Engineer: The binder covers a mostly helical surface of an ANTAR domain-containing protein from Nocardiaceae, where hydrophobic side chains lie among charged ones.

The target sequence is MTDNPAAELVTRTTIDRAVGVLIALRGCSPEDAFAELAAHSFRFDVSLVQSARSIVAAARGMDSANGVAGAAMTSAQQDWGSLLADRRDPFGHVA

The starting design, a 91-residue minibinder, is SFFEELIKEFEDALKKLSDDDLSDSEILSLFTDLFLISEKAADSGNPELLQKFIKIVEKYMKKRKNSKIFEKYARIIIILLKILQRKAKNV

The two are predicted to dock like this:
């Protein structure tokens, strides 16, 4: 089993991707994006990394993903599903 | 010791986060560092160490009481520490 340095790199990469998705969706600061992941983690009792993985999977349009708990996917749809749907088809509405 | 090393690492990262001229990349890197350090503390089964981290954050909030941006950072870090405290209670 590979010890801490490799796991820390995977964690850092996962969080970076999730923060980037949230910045794109919200137009917010990195600290606000991080705070949103933390709030999701706290509210739905999933790990911070699971929160980060879930927003990235949801942004890819997935209902499930390897390495993402079903509870984290469900909660990501609750928090971010409508915002993600709007971003995929921002001009689908006729005014 | 391991605990002393974690305390030093946590405080060093927090000192850098208290600087005024951080890029977005630096801010994200420091929050991730603080999370990883605090996760190691939680995994060690030492709740006193997590409380020490909270005390360190409170010390820097007093030092930077006129910085609204640092107050915002500190509140985020306290949320992270509370998440890890809850995780540690459920082990």

Analyst: Every structure and outcome here is a model's prediction, plausible but unconfirmed by measurement. Changes are always in the binder, mostly on its second and fourth helices, and the residues they touch are the target's.

Engineer: Take p.Ile27Asn, p.Phe35Tyr and p.Lys72Gln. Ile27 grazes target Glu31, Phe35 rests on Ile15 and Leu48, and Lys72 forms salt bridges with Glu31 and Asp32.

Analyst: Predicted binding is much weaker, and the mutant has no reliable placement. Losing the charge or burying a hydroxyl could each be costly.

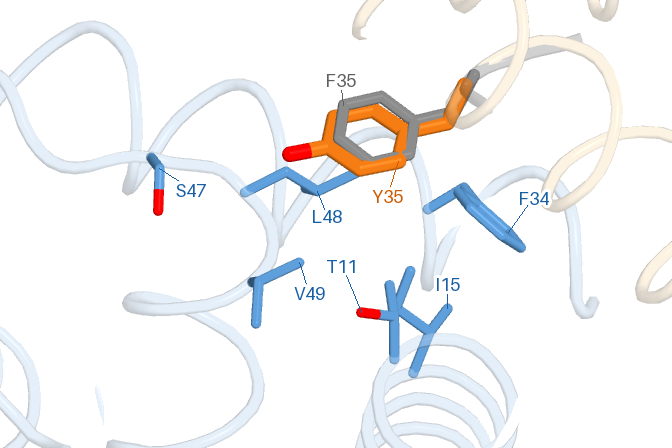
Position of p.Phe35Tyr near target Ile15, Phe34 and Leu48, with the old side chain gray, the new one orange and the target blue. Throughout, dashed lines are the polar contacts of just the one model drawn; the text goes by what most predictions agree on, which may be fewer bonds.

Engineer: What about p.Ser29Leu with p.Lys72Asn? Binder Ser29 has a backbone-mediated hydrogen bond with target Arg12, and Lys72 has those salt bridges.

Analyst: Predicted affinity falls sharply. Leu29 only brushes Arg12, and short, neutral Asn72 hardly reaches the acidic pair. The lost polar contacts probably matter.

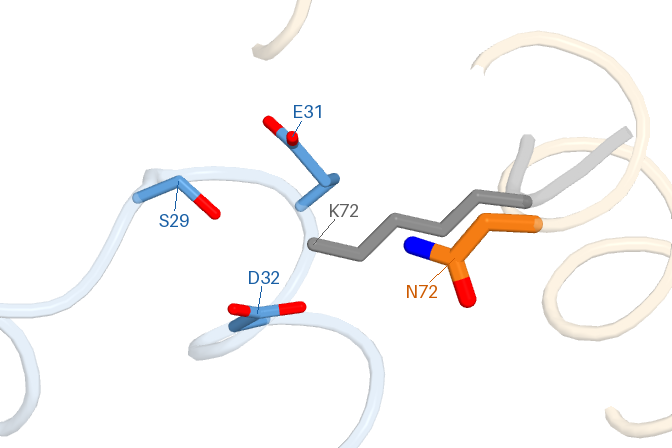
The p.Lys72Asn change beside target Glu31 and Asp32.

Engineer: Consider p.Asp24Lys, p.Thr32Ile and p.Tyr73Leu. The originals lie against target Pro30, Arg12 and Glu31, respectively.

Analyst: The set is expected to hurt badly. Those contacts persist, and Ile32 adds Ile15, so the contacts don't explain it.

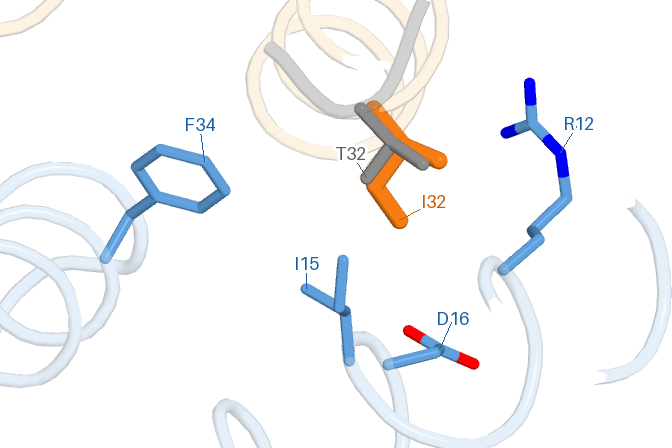
The p.Thr32Ile change with target Arg12, Ile15 and Phe34.

Engineer: And p.Ser29Tyr with p.Ile76Leu? Ser29 bonds to target Arg12, while Ile76 sits against Glu31 and Ala35.

Analyst: This is predicted to impair binding severely. Tyr29 keeps the bond and leans on Arg12, and Leu76 keeps the same neighbors. Target Asp45 trades its salt bridge from binder Arg86 to Lys87, but no cause is obvious.

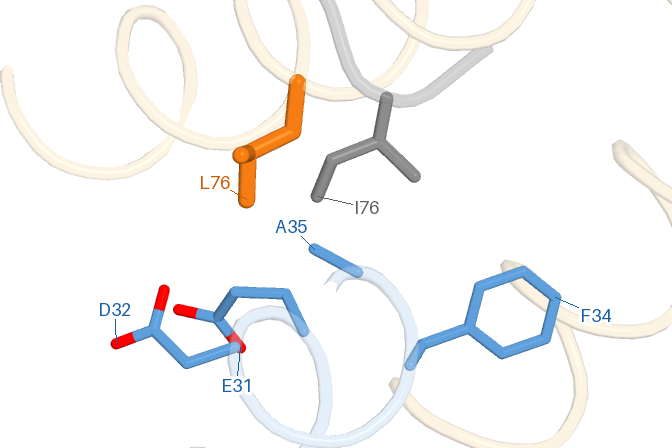
The p.Ile76Leu change near target Glu31, Phe34 and Ala35.

Engineer: Suppose p.Phe35His and p.Lys72Ser replace the ring on target Ile15 and Leu48 and the charge facing Glu31 and Asp32.

Analyst: Predicted affinity drops steeply, with no trustworthy arrangement of the complex. Again a more polar ring accompanies a neutral position 72, so their effects can't be separated.

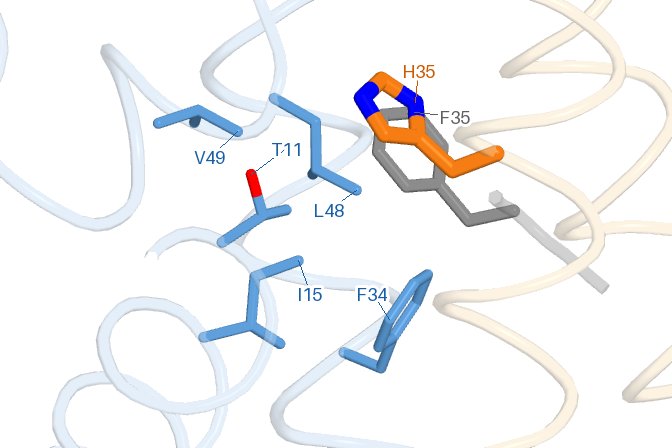
The p.Phe35His change among target Ile15, Phe34 and Leu48.

Engineer: How about p.Phe31His with p.Arg86Ile? Binder Phe31 touches target Glu31 and Phe34. Arg86 lies on Phe42, hydrogen-bonds to its backbone and pairs with Asp45.

Analyst: Predicted binding is far weaker. His31 retains only Phe34, and Ile86 has no lasting contact. Isoleucine lacks arginine's reach, charge and side-chain hydrogen bond donors, which may account for the loss.

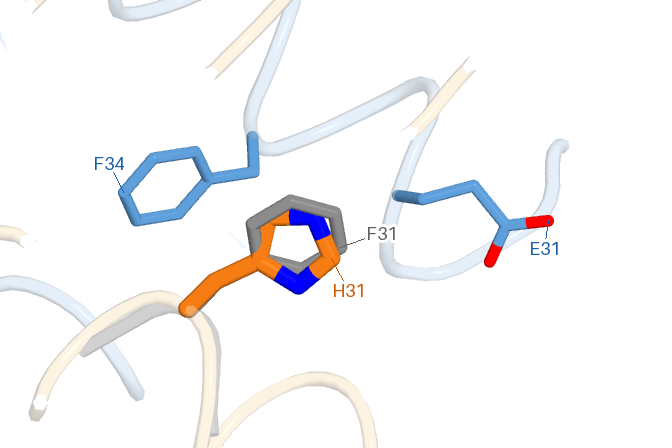
The p.Phe31His change next to target Glu31 and Phe34.

Engineer: Take p.Ile27Leu, p.Lys40Met and p.Leu80Met. Ile27 skims target Glu31, Lys40 pairs with Glu8, and Leu80 meets Phe34.

Analyst: They are expected to hurt greatly, and the binder's position becomes uncertain. Methionine can't form the Glu8 salt bridge, though either hydrophobic swap could also contribute.

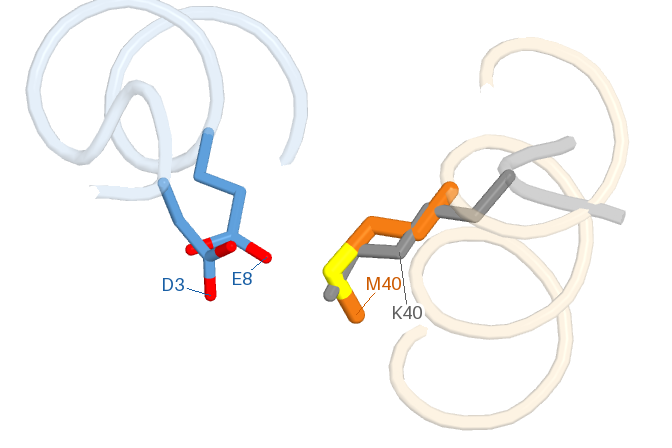
The p.Lys40Met change with target Asp3 and Glu8.

Engineer: What of p.Thr32Ile with p.Leu36Ile? Thr32 rests on target Arg12, and Leu36 on Glu8 and Thr11.

Analyst: Predicted affinity rises, and this mutant becomes the running best. Ile32 reaches Ile15 as well as Arg12, while Ile36 touches Glu8. Elsewhere, binder Ile76 picks up Phe34. Replacing threonine's hydroxyl with carbon plausibly suits Ile15, but Ile32 also appeared in an unfavorable set and can't take sole credit.

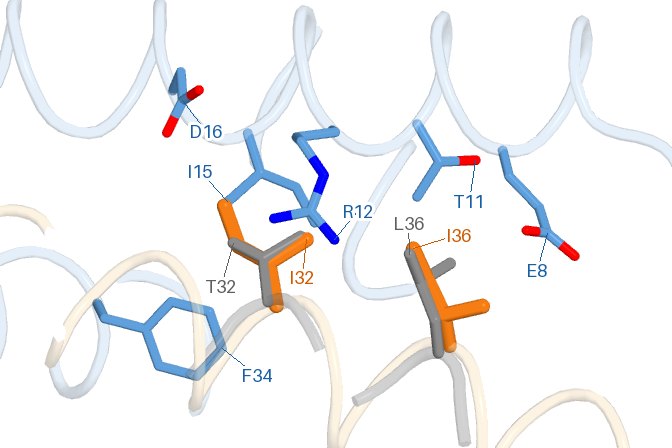
The p.Thr32Ile and p.Leu36Ile changes with target Glu8, Thr11, Arg12 and Ile15.

Engineer: On that design, consider p.Asp24Lys and p.Ile76Leu. Asp24 touches target Pro30 near the like-charged Glu31. Ile76 contacts Glu31, Phe34 and Ala35.

Analyst: Predicted binding is weaker. Lys24 gains a salt bridge with Glu31, but Leu76 leaves that residue, binder Ile79 loses Ala38, and binder Leu80 loses Leu48. Looser packing may outweigh the new charge pair.

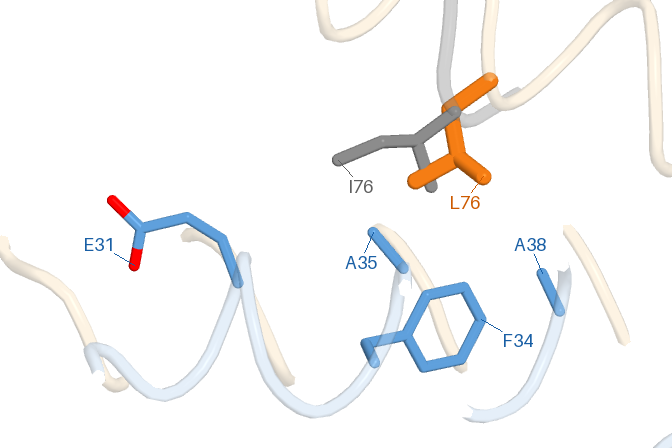
The p.Ile76Leu change with target Glu31, Phe34, Ala35 and Ala38.

Engineer: And p.Phe31Ile with p.Ile76Leu? Both old residues touch target Glu31 and Phe34, and Ile76 also meets Ala35.

Analyst: Predicted affinity falls a long way from the running best. Each lets go of Glu31 while keeping its other partners, and the fourth helix again loses Ala38 and Leu48, perhaps because it sits less snugly.

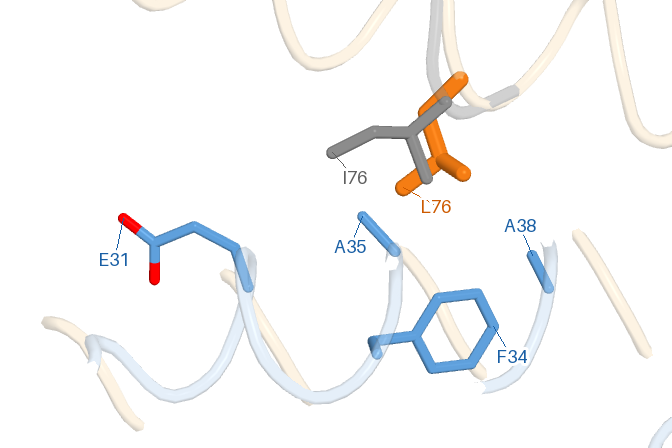
The p.Ile76Leu change facing target Phe34 and Ala35.

Engineer: What if p.Phe31Ile, at the ring on target Glu31 and Phe34, comes with p.Asp43Glu? Asp43 has no stable contact.

Analyst: That is predicted to impair binding. Ile31 holds only Phe34, and Glu43 still has no partner. Binder Ser29 loses its hydrogen bond to Arg12, a possible indirect cost.

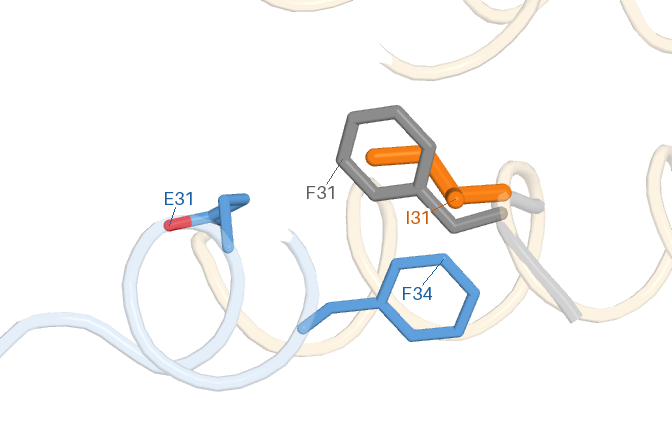
The p.Phe31Ile change beside target Glu31 and Phe34.

Engineer: Combine p.Asp24Lys, p.Phe31Ile and p.Ile76Leu. Asp24 is on target Pro30, and the other two share Glu31 and Phe34, with Ile76 also on Ala35.

Analyst: The combination is expected to hurt. Lys24 merely grazes Glu31, the others leave it, and the fourth helix sheds Ala38, Ser41 and Leu48. The setback is milder than without Lys24, so removing the repulsion near Glu31 may compensate partly here.

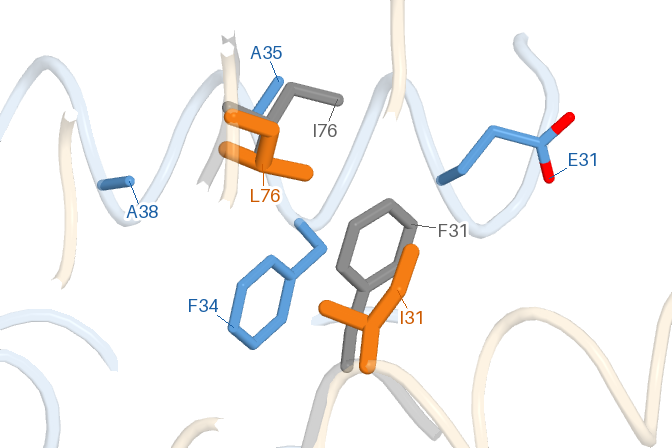
The p.Ile76Leu and p.Phe31Ile changes around target Glu31, Phe34 and Ala35.

Engineer: How about p.Asp43Glu, p.Phe70Asn and p.Ile76Leu? Neither Asp43 nor the loop residue Phe70 steadily touches the target. Ile76 contacts Glu31, Phe34 and Ala35.

Analyst: Predicted binding is stronger, giving a new running best. Glu43 and Asn70 make no steady contact, and Leu76 keeps Phe34 and Ala35. Binder Ile32 gains Phe34, and binder Phe35 gains Phe34 and Ala38, although contacts with Met1, Val19 and Pro30 lapse. The second helix may settle better onto the hydrophobic center. Given its earlier showings, Leu76 seems to depend on its companions.

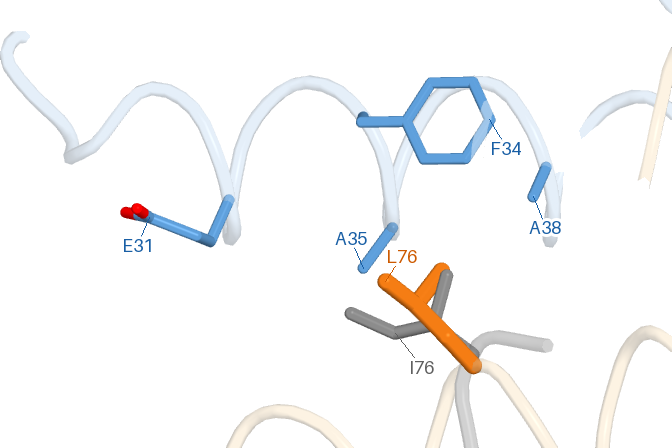
The p.Ile76Leu change near target Phe34, Ala35 and Ala38.

Engineer: From there, take p.Ile32Leu, p.Leu76Met and p.Ile83Leu. Ile32 spans target Arg12, Ile15 and Phe34, Leu76 covers Phe34 and Ala35, and Ile83 meets Phe42.

Analyst: Predicted affinity falls, and the binder shifts. Leu32 loses Phe34, Met76 trades Ala35 for Glu31, and Leu83 stays on Phe42. Binder Phe35 slips off Phe34 and Ala38, suggesting that shape matters even among hydrophobic side chains.

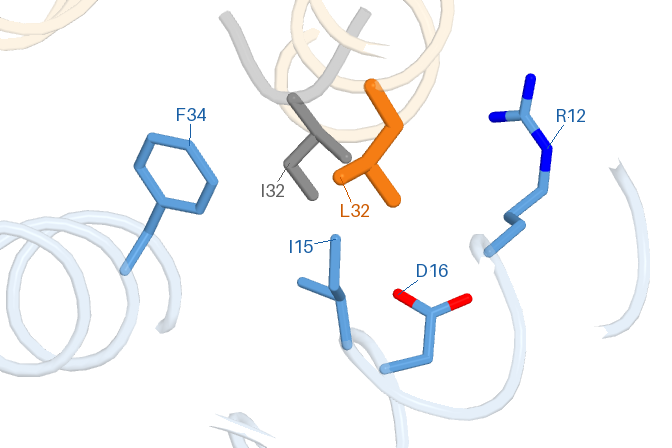
The p.Ile32Leu change with target Arg12, Ile15 and Phe34.

Engineer: What about p.Ile36Thr, p.Tyr73Glu and p.Leu76Ile? Ile36 now lies on target Thr11, Arg12 and Ile15. Tyr73 hydrogen-bonds to Glu31, and Leu76 sits on Phe34 and Ala35.

Analyst: Predicted binding is about unchanged, and the running best stays. Thr36 just brushes Thr11, Glu73 hardly touches Glu31, and Ile76 keeps leucine's partners. Gains elsewhere, including binder Lys72 bonding to target Ser29, may offset the losses.

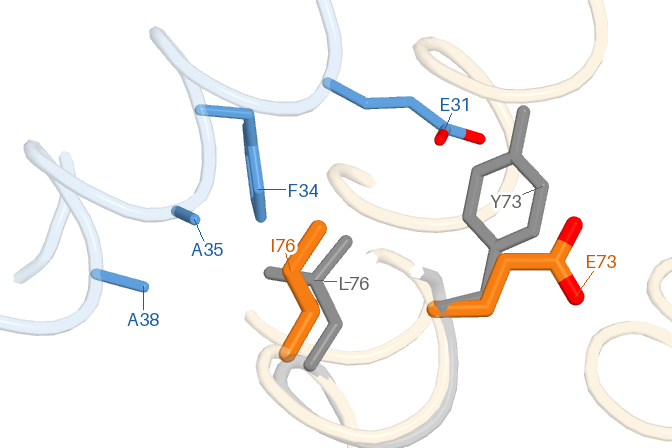
The p.Leu76Ile and p.Tyr73Glu changes near target Glu31, Phe34 and Ala35.

Engineer: And p.Asp24Gly with p.Ile32Leu? Asp24 is near the negative charge of target Glu31, and Ile32 touches Arg12, Ile15 and Phe34.

Analyst: This pair is expected to hurt. Gly24 skims Glu31 and Leu32 keeps its partners, but binder Leu28 loses Pro30, Ile36 loses Ile15, and Lys40 stops packing against Glu8. Glycine may loosen the helix, or leucine may displace its neighbors.

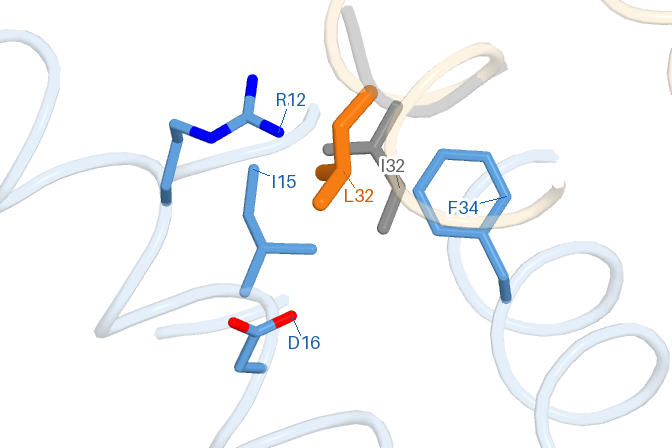
The p.Ile32Leu change among target Arg12, Ile15, Asp16 and Phe34.

Engineer: Consider p.Phe2Asn with p.Phe31Ile. Phe2, on the first helix, grazes target Asp3, and Phe31 now only skims Phe34.

Analyst: The pair is predicted to improve binding and becomes the running best. Asn2 brushes Met1, Ile31 lightly touches Phe34, and binder Lys40 packs less against Glu8, none of which explains the gain. The ring at 31 may be easier to spare now that it does so little.

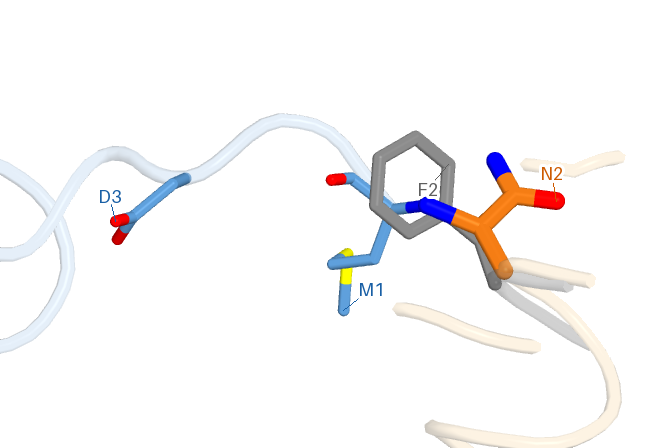
The p.Phe2Asn change beside target Met1 and Asp3.

Engineer: Which design is best overall?

Analyst: That one, with predicted binding much stronger than the start's and a confidently modelled interface. It carries p.Phe2Asn, p.Phe31Ile, p.Thr32Ile, p.Leu36Ile, p.Asp43Glu, p.Phe70Asn and p.Ile76Leu.

Its sequence is SNFEELIKEFEDALKKLSDDDLSDSEILSLIIDLFIISEKAAESGNPELLQKFIKIVEKYMKKRKNSKINEKYARLIIILLKILQRKAKNV

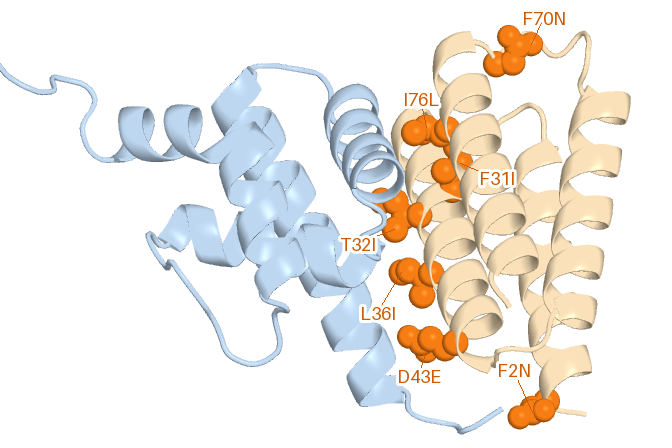
The whole final complex, with the target pale blue, the binder pale orange and side chains that differ from the start as orange spheres.

Engineer: So what does this target want from a binder?

Analyst: The predictions favor a hydrophobic center with complementary charges around it. Binder Leu28, Ile32, Phe35 and Leu76 gather around target Phe34, with Ile32 also on Ile15 and Phe35 on Leu48. Binder Ile79 covers Ala38 and Ala39, and Ile83 covers Phe42. At the rim, binder Ser29 and Asp33 engage Arg12, Glu39 bonds to the backbone of Leu48 and Val49, Lys40 pairs with Glu8, Lys72 and Arg75 face Glu31 and Asp32, and Arg86 holds Phe42 and Asp45.

They disfavor mutants with a more polar ring at binder position 35, a bulky residue at 29, leucine in place of Ile32, or no positive charge at 40, 72 or 86. Each of those came with other changes, so the individual lessons are inferences. Positions 31 and 76 appear to depend on context, while 36 and 73 tolerate polar replacements in one combination.